# Edits to a nanobody against a methylated-DNA methyltransferase

The target was a bacterial methylated-DNA--[protein]-cysteine S-methyltransferase.

Target sequence: MVSYQRIYRVVRRIPQGRVATYGQVASLAGLAGHARQVGYALHALPDGTIVPWHRVVNAAGRISARATPGGDLVQRLLLEREGIRLDARGRVSLDQVRWKPRARVGAG

Starting nanobody, numbered sequentially: EVQLVESGGGLVQAGGSLRLSCAASGSVSNIIAMGWYRQAPGKQRVVVASIISDGSTYYSNSVKGRFTISRDNAKNTVYLQMNSLKPEDTAVYYCWLMKSPSRHYWGQGTQVTVSS

Predicted starting complex, target first:
Amino acid sequence: MVSYQRIYRVVRRIPQGRVATYGQVASLAGLAGHARQVGYALHALPDGTIVPWHRVVNAAGRISARATPGGDLVQRLLLEREGIRLDARGRVSLDQVRWKPRARVGAG
Amino acid sequence: EVQLVESGGGLVQAGGSLRLSCAASGSVSNIIAMGWYRQAPGKQRVVVASIISDGSTYYSNSVKGRFTISRDNAKNTVYLQMNSLKPEDTAVYYCWLMKSPSRHYWGQGTQVTVSS
Repeated sequence: MVSYQRIYRVVRRIPQGRVATYGQVASLAGLAGHARQVGYALHALPDGTIVPWHRVVNAAGRISARATPGGDLVQRLLLEREGIRLDARGRVSLDQVRWKPRARVGAG
Repeated sequence: EVQLVESGGGLVQAGGSLRLSCAASGSVSNIIAMGWYRQAPGKQRVVVASIISDGSTYYSNSVKGRFTISRDNAKNTVYLQMNSLKPEDTAVYYCWLMKSPSRHYWGQGTQVTVSS
């Protein structure tokens, strides 16, 4: 879908060691208010993707449980290997690690 | 499609050791993670150990220090070395493999029984 391509382009920009929220990704992709679309797009990613889906967290900074078991654990491991600390509840400190892009933001 | 075949389960006395193996075949490129889960009778399936493609590992608190996960990338095989086994480790152990956020695969399971 065209909107998925926009979402993937935004997610690819998230630097290693940083995270973005679903709402932030949606806004930067020109889909403000449609954070669910980000979740659907990341779920639809194919095998071998280079899109860093693990760098997307919810508004509280928590990694999201998926319908399929084990995905949240893999997300934690991938973030920890980038030097991001998660608490016992799977939450990062957004104040410390949220991506703050300097480039022009389209609709946002 | 991916097929996962577990082996190495069985009956062992408390304090003993077992080594589980899980061979992946089929479409085995681009594996993000492999791991082991277990399900005791009447309980939910829970993670035991996982290993991601860069070799980083996770262990549940109940097995940390006693179990070791490892992977032979050339054979697409994951192992679980289980030492100092306890009766509470009794469960069906399932191999698990993740290729994408939505594509996960499970083995049929191997029974591990630890007698006191």

Nothing was assayed, and every structure and effect on binding was computed rather than measured.

## T57I, R103Y and H104T

Binder Thr57 grazed target Leu77, Arg103 formed a salt bridge with target Asp47, and His104 contacted target Thr68 and hydrogen-bonded to the Pro69 backbone. The mutant was a heavy loser in predicted binding. Ile57 made no steady contact, while Tyr103 and Thr104 kept their packing but lost the polar bonds. New contacts elsewhere apparently did not compensate.

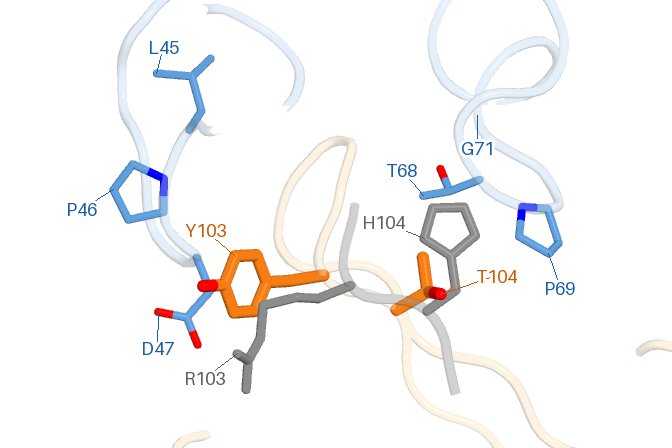
H104T and R103Y near target Asp47, Thr68 and Pro69, with old side chains gray, new ones orange and target residues blue. Only one of the repeated predictions is pictured each time, with dashes for its possible hydrogen bonds; the discussion ignores those that don't recur across predictions.

## Y58M

Tyr58, in CDR2, lay against the target's helical Leu73 and Leu77. The predicted result was poorer binding. Methionine kept both contacts and reached target Arg76, but binder Met98 lost target Gly71. A flexible chain may have covered the leucines less well than a ring.

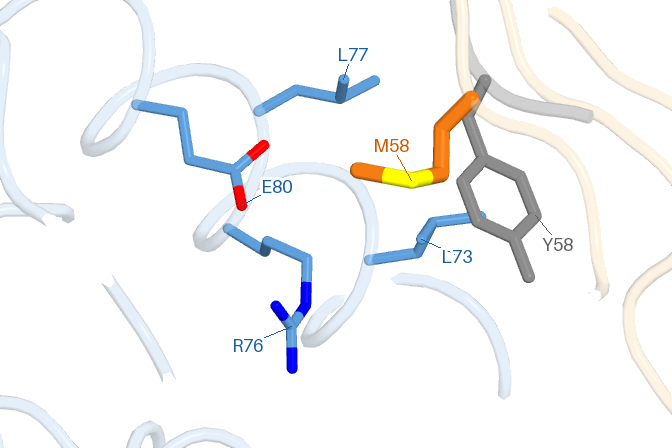
Y58M beside target Leu73, Arg76 and Leu77.

## D54A

Asp54, in CDR2, only brushed target Arg81. According to the model, D54A increased binding, and the mutant became the incumbent. Alanine packed against Arg81. The aspartate had formed no salt bridge there, so removing it plausibly spared the cost of shielding an unpaired charge from water.

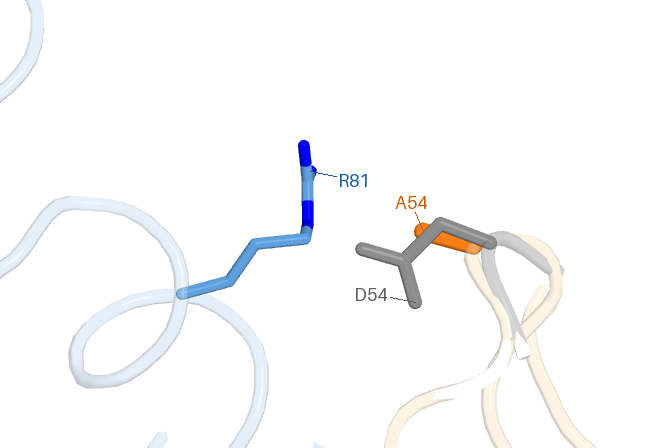
D54A beside target Arg81.

## S56W and Y58M

Binder Ser56 skimmed target Leu77 and Arg81, and Tyr58 rested on the two leucines. Predicted affinity was essentially unaltered, and the incumbent stayed. Trp56 packed against target Glu80 and Arg81, and binder Ser53 hydrogen-bonded to Arg81, which Ala54 no longer touched. The tryptophan may have offset the cost of Met58.

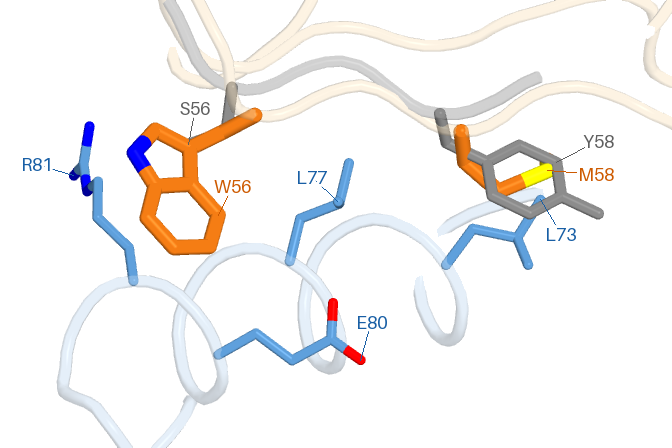
S56W and Y58M along target Leu73, Leu77, Glu80 and Arg81.

## M98Q

Met98, in CDR3, touched target Trp53, Gly71 and Val74. Modelled binding deteriorated after the edit. Glutamine retained only Val74, suggesting that a polar amide suited this hydrophobic patch poorly despite its similar length.

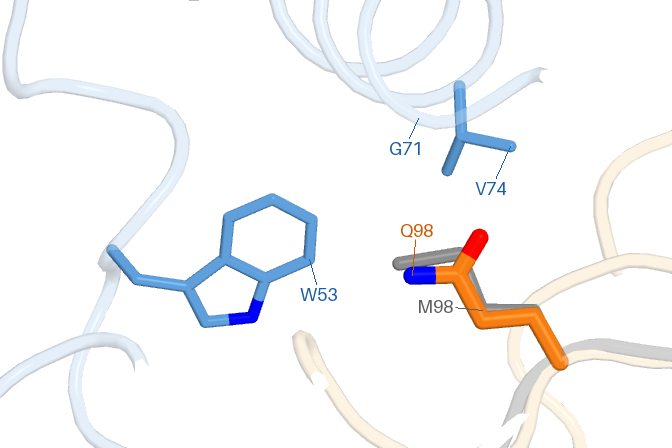
M98Q near target Trp53, Gly71 and Val74.

## I52Y and Y58W

In CDR2, Ile52 touched target Leu77, and Tyr58 both Leu73 and Leu77. The pair lost heavily in predicted binding. The pose shifted, placing Tyr52 on target Leu78 and Arg81, and Trp58 on Leu77, Glu80 and Arg81. Binder Ala33 and Ala54 lost their contacts. Two enlargements together may have overcrowded the helix.

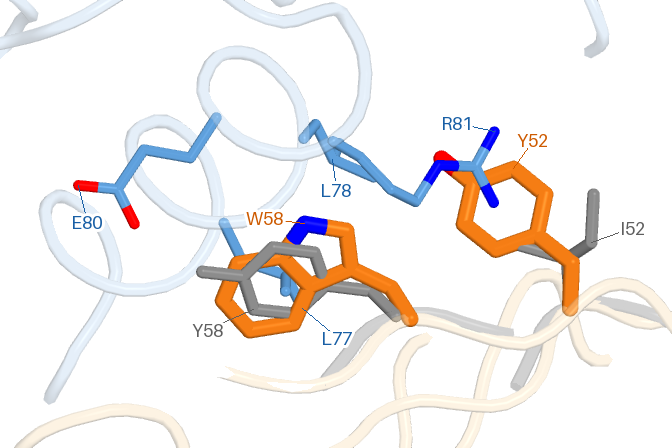
I52Y and Y58W near target Leu77, Leu78, Glu80 and Arg81, with the old binder laid onto the new pose.

## S50K

Ser50, in CDR2, lay at the margin of target Leu73 and Leu77. On balance, predicted binding was unaffected, and the edit was not kept. Lysine packed on Leu73 and hydrogen-bonded to the target's Gly70 backbone, but binder Trp96 lost Gly70, so gains and losses perhaps cancelled.

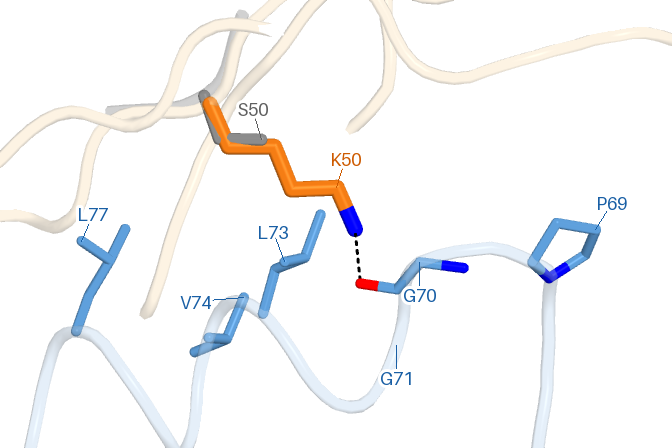
S50K near target Gly70, Leu73 and Leu77.

## A33W

Ala33, in CDR1, sat against target Val74. The model indicated that A33W greatly decreased binding. Tryptophan still touched Val74, but binder Ile52 lost target Leu77 and Ala54 lost Arg81. The large ring probably wedged CDR2 away from the helix.

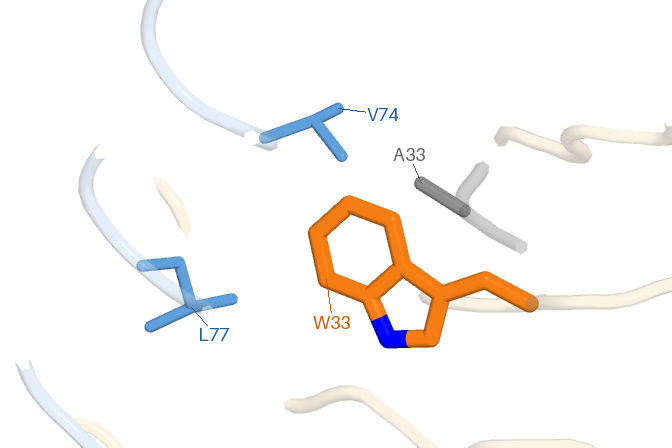
A33W beside target Val74 and Leu77.

## Y58F, S100V and H104K

Binder Tyr58 covered the target leucines, Ser100 grazed the target's Leu45–Asp47 loop, and His104 touched target Thr68. Predicted affinity was severely compromised. Phe58 kept both leucines, Val100 packed on Pro46 and Asp47, and Lys104 hydrogen-bonded to Thr68 and the Pro69 backbone. Although binder Trp96 lost target Gly70, the contacts did not explain so large a decline.

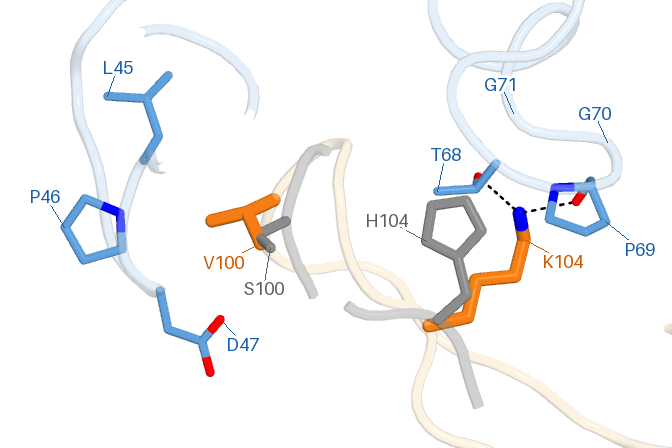
S100V and H104K near target Pro46, Asp47, Thr68 and Pro69.

## P101L, S102Y and R103K

In CDR3, Pro101 touched target Trp53, Ser102 hydrogen-bonded to the target's His43 backbone, and Arg103 paired with target Asp47. Computed binding remained comparable, leaving the incumbent in place. Leu101 added target Leu42, Ala67 and a backbone hydrogen bond with Thr68, and Lys103 preserved the salt bridge. Tyr102 lost the bond to His43, possibly cancelling the gains.

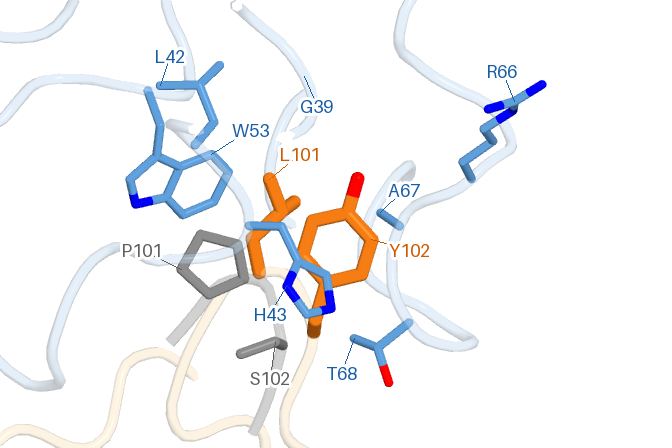
P101L and S102Y near target Leu42, His43, Trp53 and Ala67.

## S56A and W96M

Binder Ser56 lightly touched target Leu77 and Arg81, while Trp96, in CDR3, packed on target Gly70 and Val74. This mutant was a loser in predicted binding. Ala56 remained peripheral and Met96 made no steady contact. Losing the broad indole surface was the likelier cause, although neither edit was tried alone.

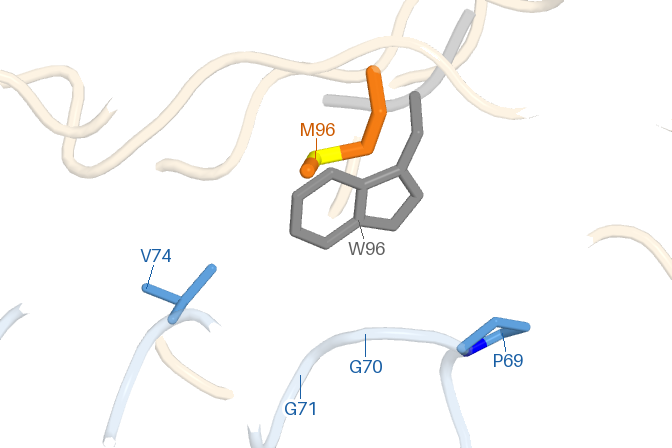
W96M near target Gly70 and Val74.

## I52L, W96F and S100R

Binder Ile52 contacted target Leu77, Trp96 contacted Gly70 and Val74, and Ser100 skirted the Asp47 loop. The predicted result was much poorer binding. Leu52 added target Leu78, but Phe96 scarcely reached Val74. Arg100 formed a salt bridge with Asp47 while binder Arg103 lost its own, so an apparent exchange of charge partners left the lost packing uncompensated.

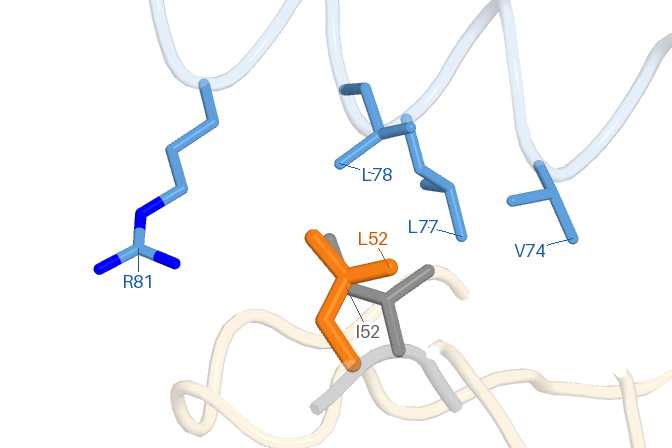
I52L near target Val74, Leu77 and Leu78.

## A54W, S102T and H104L

Binder Ala54 packed on target Arg81, Ser102 bonded to the target's His43 backbone, and His104 touched target Thr68. According to the model, these edits sharply decreased binding. No reliable pose emerged, so contacts could not explain the result or separate the edits.

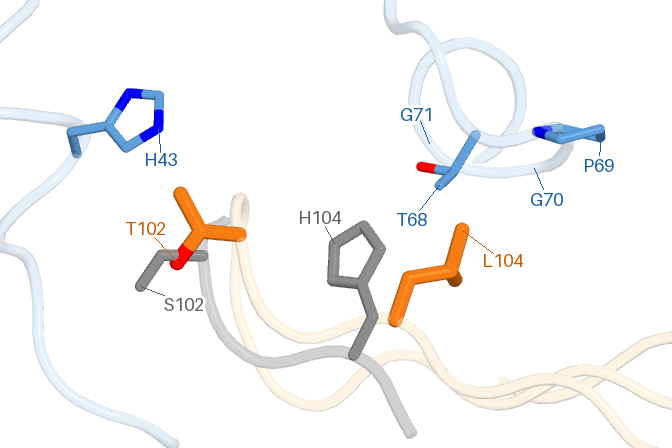
S102T and H104L with target His43, Thr68 and Pro69.

## N30Q, I32T and T57M

In CDR1, Asn30 touched target Gly48 and Ile32 brushed target Trp53 and Val74, while Thr57 in CDR2 grazed target Leu77. Predicted affinity was compromised. Gln30 kept Gly48, Met57 remained marginal, and Thr32 brushed only Val74. These small changes offered no clear explanation.

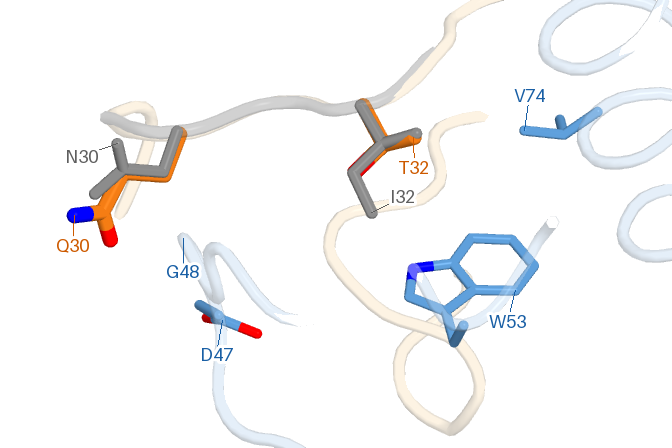
N30Q and I32T near target Gly48, Trp53 and Val74.

## S56D and R103S

Binder Ser56 lay loosely beside target Leu77 and Arg81, and Arg103 formed a salt bridge with target Asp47. Modelled binding improved, making this mutant the incumbent. Asp56 formed a salt bridge with Arg81. Ser103 gave up the Asp47 bridge, but binder Ser100 hydrogen-bonded to Asp47 and Trp96 to the target's Pro69 backbone. The new charge pair plausibly helped, although the edits were not separated, and Arg103 appeared dispensable here.

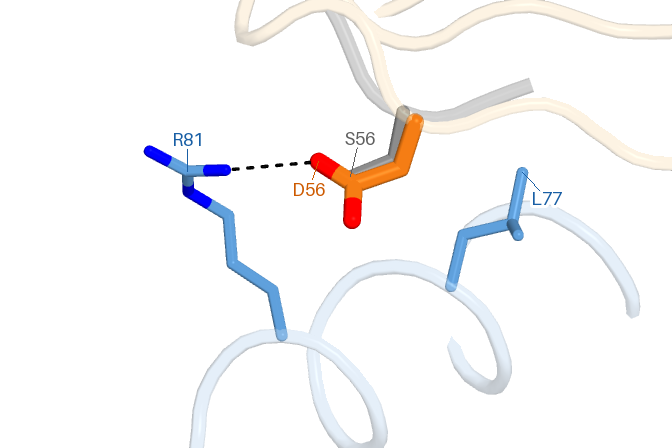
S56D beside target Leu77 and Arg81.

## S29N, Y58W and P101Y

Binder Ser29 had no steady contact, Tyr58 covered target Leu73 and Leu77, and Pro101 touched only target Trp53. The mutant was a winner in predicted binding and became the incumbent. Asn29 stayed uninvolved and Trp58 kept both leucines. Tyr101 spanned target Leu42, His43, Trp53, Ala65 and Ala67, and binder Ile32 settled onto Trp53. Filling this largely hydrophobic surface was a plausible but unisolated explanation.

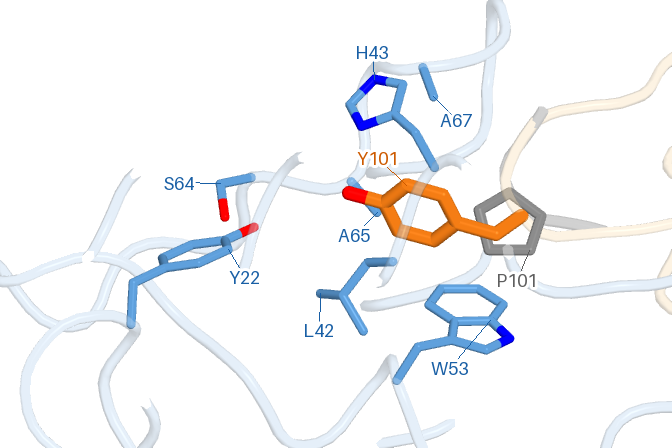
P101Y among target Leu42, His43, Trp53, Ala65 and Ala67.

## S50Y, W96T and S100Y

Binder Ser50 grazed target Leu73, Trp96 engaged target Pro69, Gly70 and Val74, and Ser100 packed on target Asp47. The prediction was for far poorer binding. Tyr50 reached Gly70, Leu73 and Val74, and Tyr100 lay along Leu45–Asp47. However, Thr96 made no steady contact, and binder Tyr101 lost target Ala65 and Ala67. The new rings apparently could not replace the tryptophan and may have displaced CDR3.

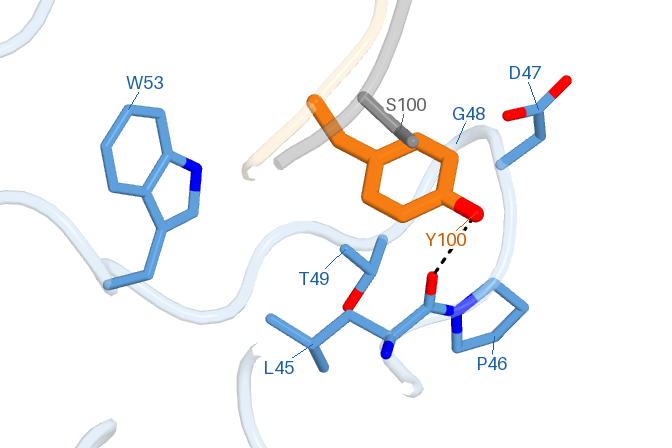
S100Y along target Leu45, Pro46 and Asp47.

## S100F

Ser100, in CDR3, rested against target Asp47. According to the model, S100F decreased binding. Phenylalanine touched Asp47 and Gly48, but binder Asn30 lost Gly48, Lys99 lost its Asp47 salt bridge, and Ser102 lost its packing on target His43. The bulky ring probably disturbed its neighbours.

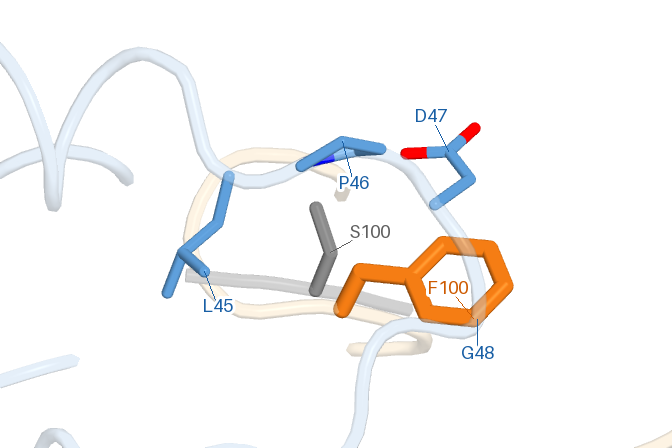
S100F beside target Asp47 and Gly48.

## The resulting design

The best design carried S29N, D54A, S56D, Y58W, P101Y and R103S. Its predicted binding far exceeded that of the starting nanobody, and its interface was modelled with confidence.

Final sequence: EVQLVESGGGLVQAGGSLRLSCAASGSVNNIIAMGWYRQAPGKQRVVVASIISAGDTWYSNSVKGRFTISRDNAKNTVYLQMNSLKPEDTAVYYCWLMKSYSSHYWGQGTQVTVSS

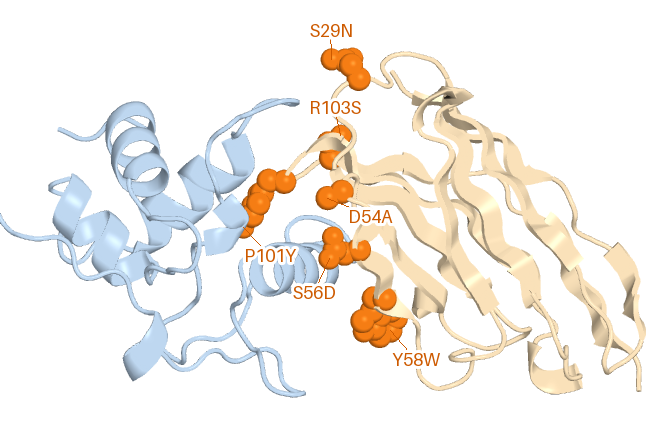
The final complex, with the target pale blue, the binder pale orange and side chains that differ from the start as orange spheres.

## What the predictions favored

Along the target helix bearing Leu73, Val74 and Leu77, the predictions favored compact hydrophobic binder residues (Ala33, Val47 and Ile52) and an aromatic ring at 58. Target Arg81 was best met by a small neutral residue at binder position 54 and an aspartate at 56.

In CDR3, the favored arrangement placed Trp96 over target Pro69, Gly70 and Val74, hydrophobic Met98 against target Trp53, and a tyrosine at 101 among target Leu42, His43 and Trp53. Binder Lys99 paired with target Asp47, while Ser102 and His104 hydrogen-bonded to target His43 and Thr68.

The predictions argued against bulk at binder positions 33 and 100, a polar amide at 98, and methionine alone at 58. Every mutant replacing Trp96 or His104 also fared worse, though always with other edits present. Added contacts often brought no benefit when established ones were lost.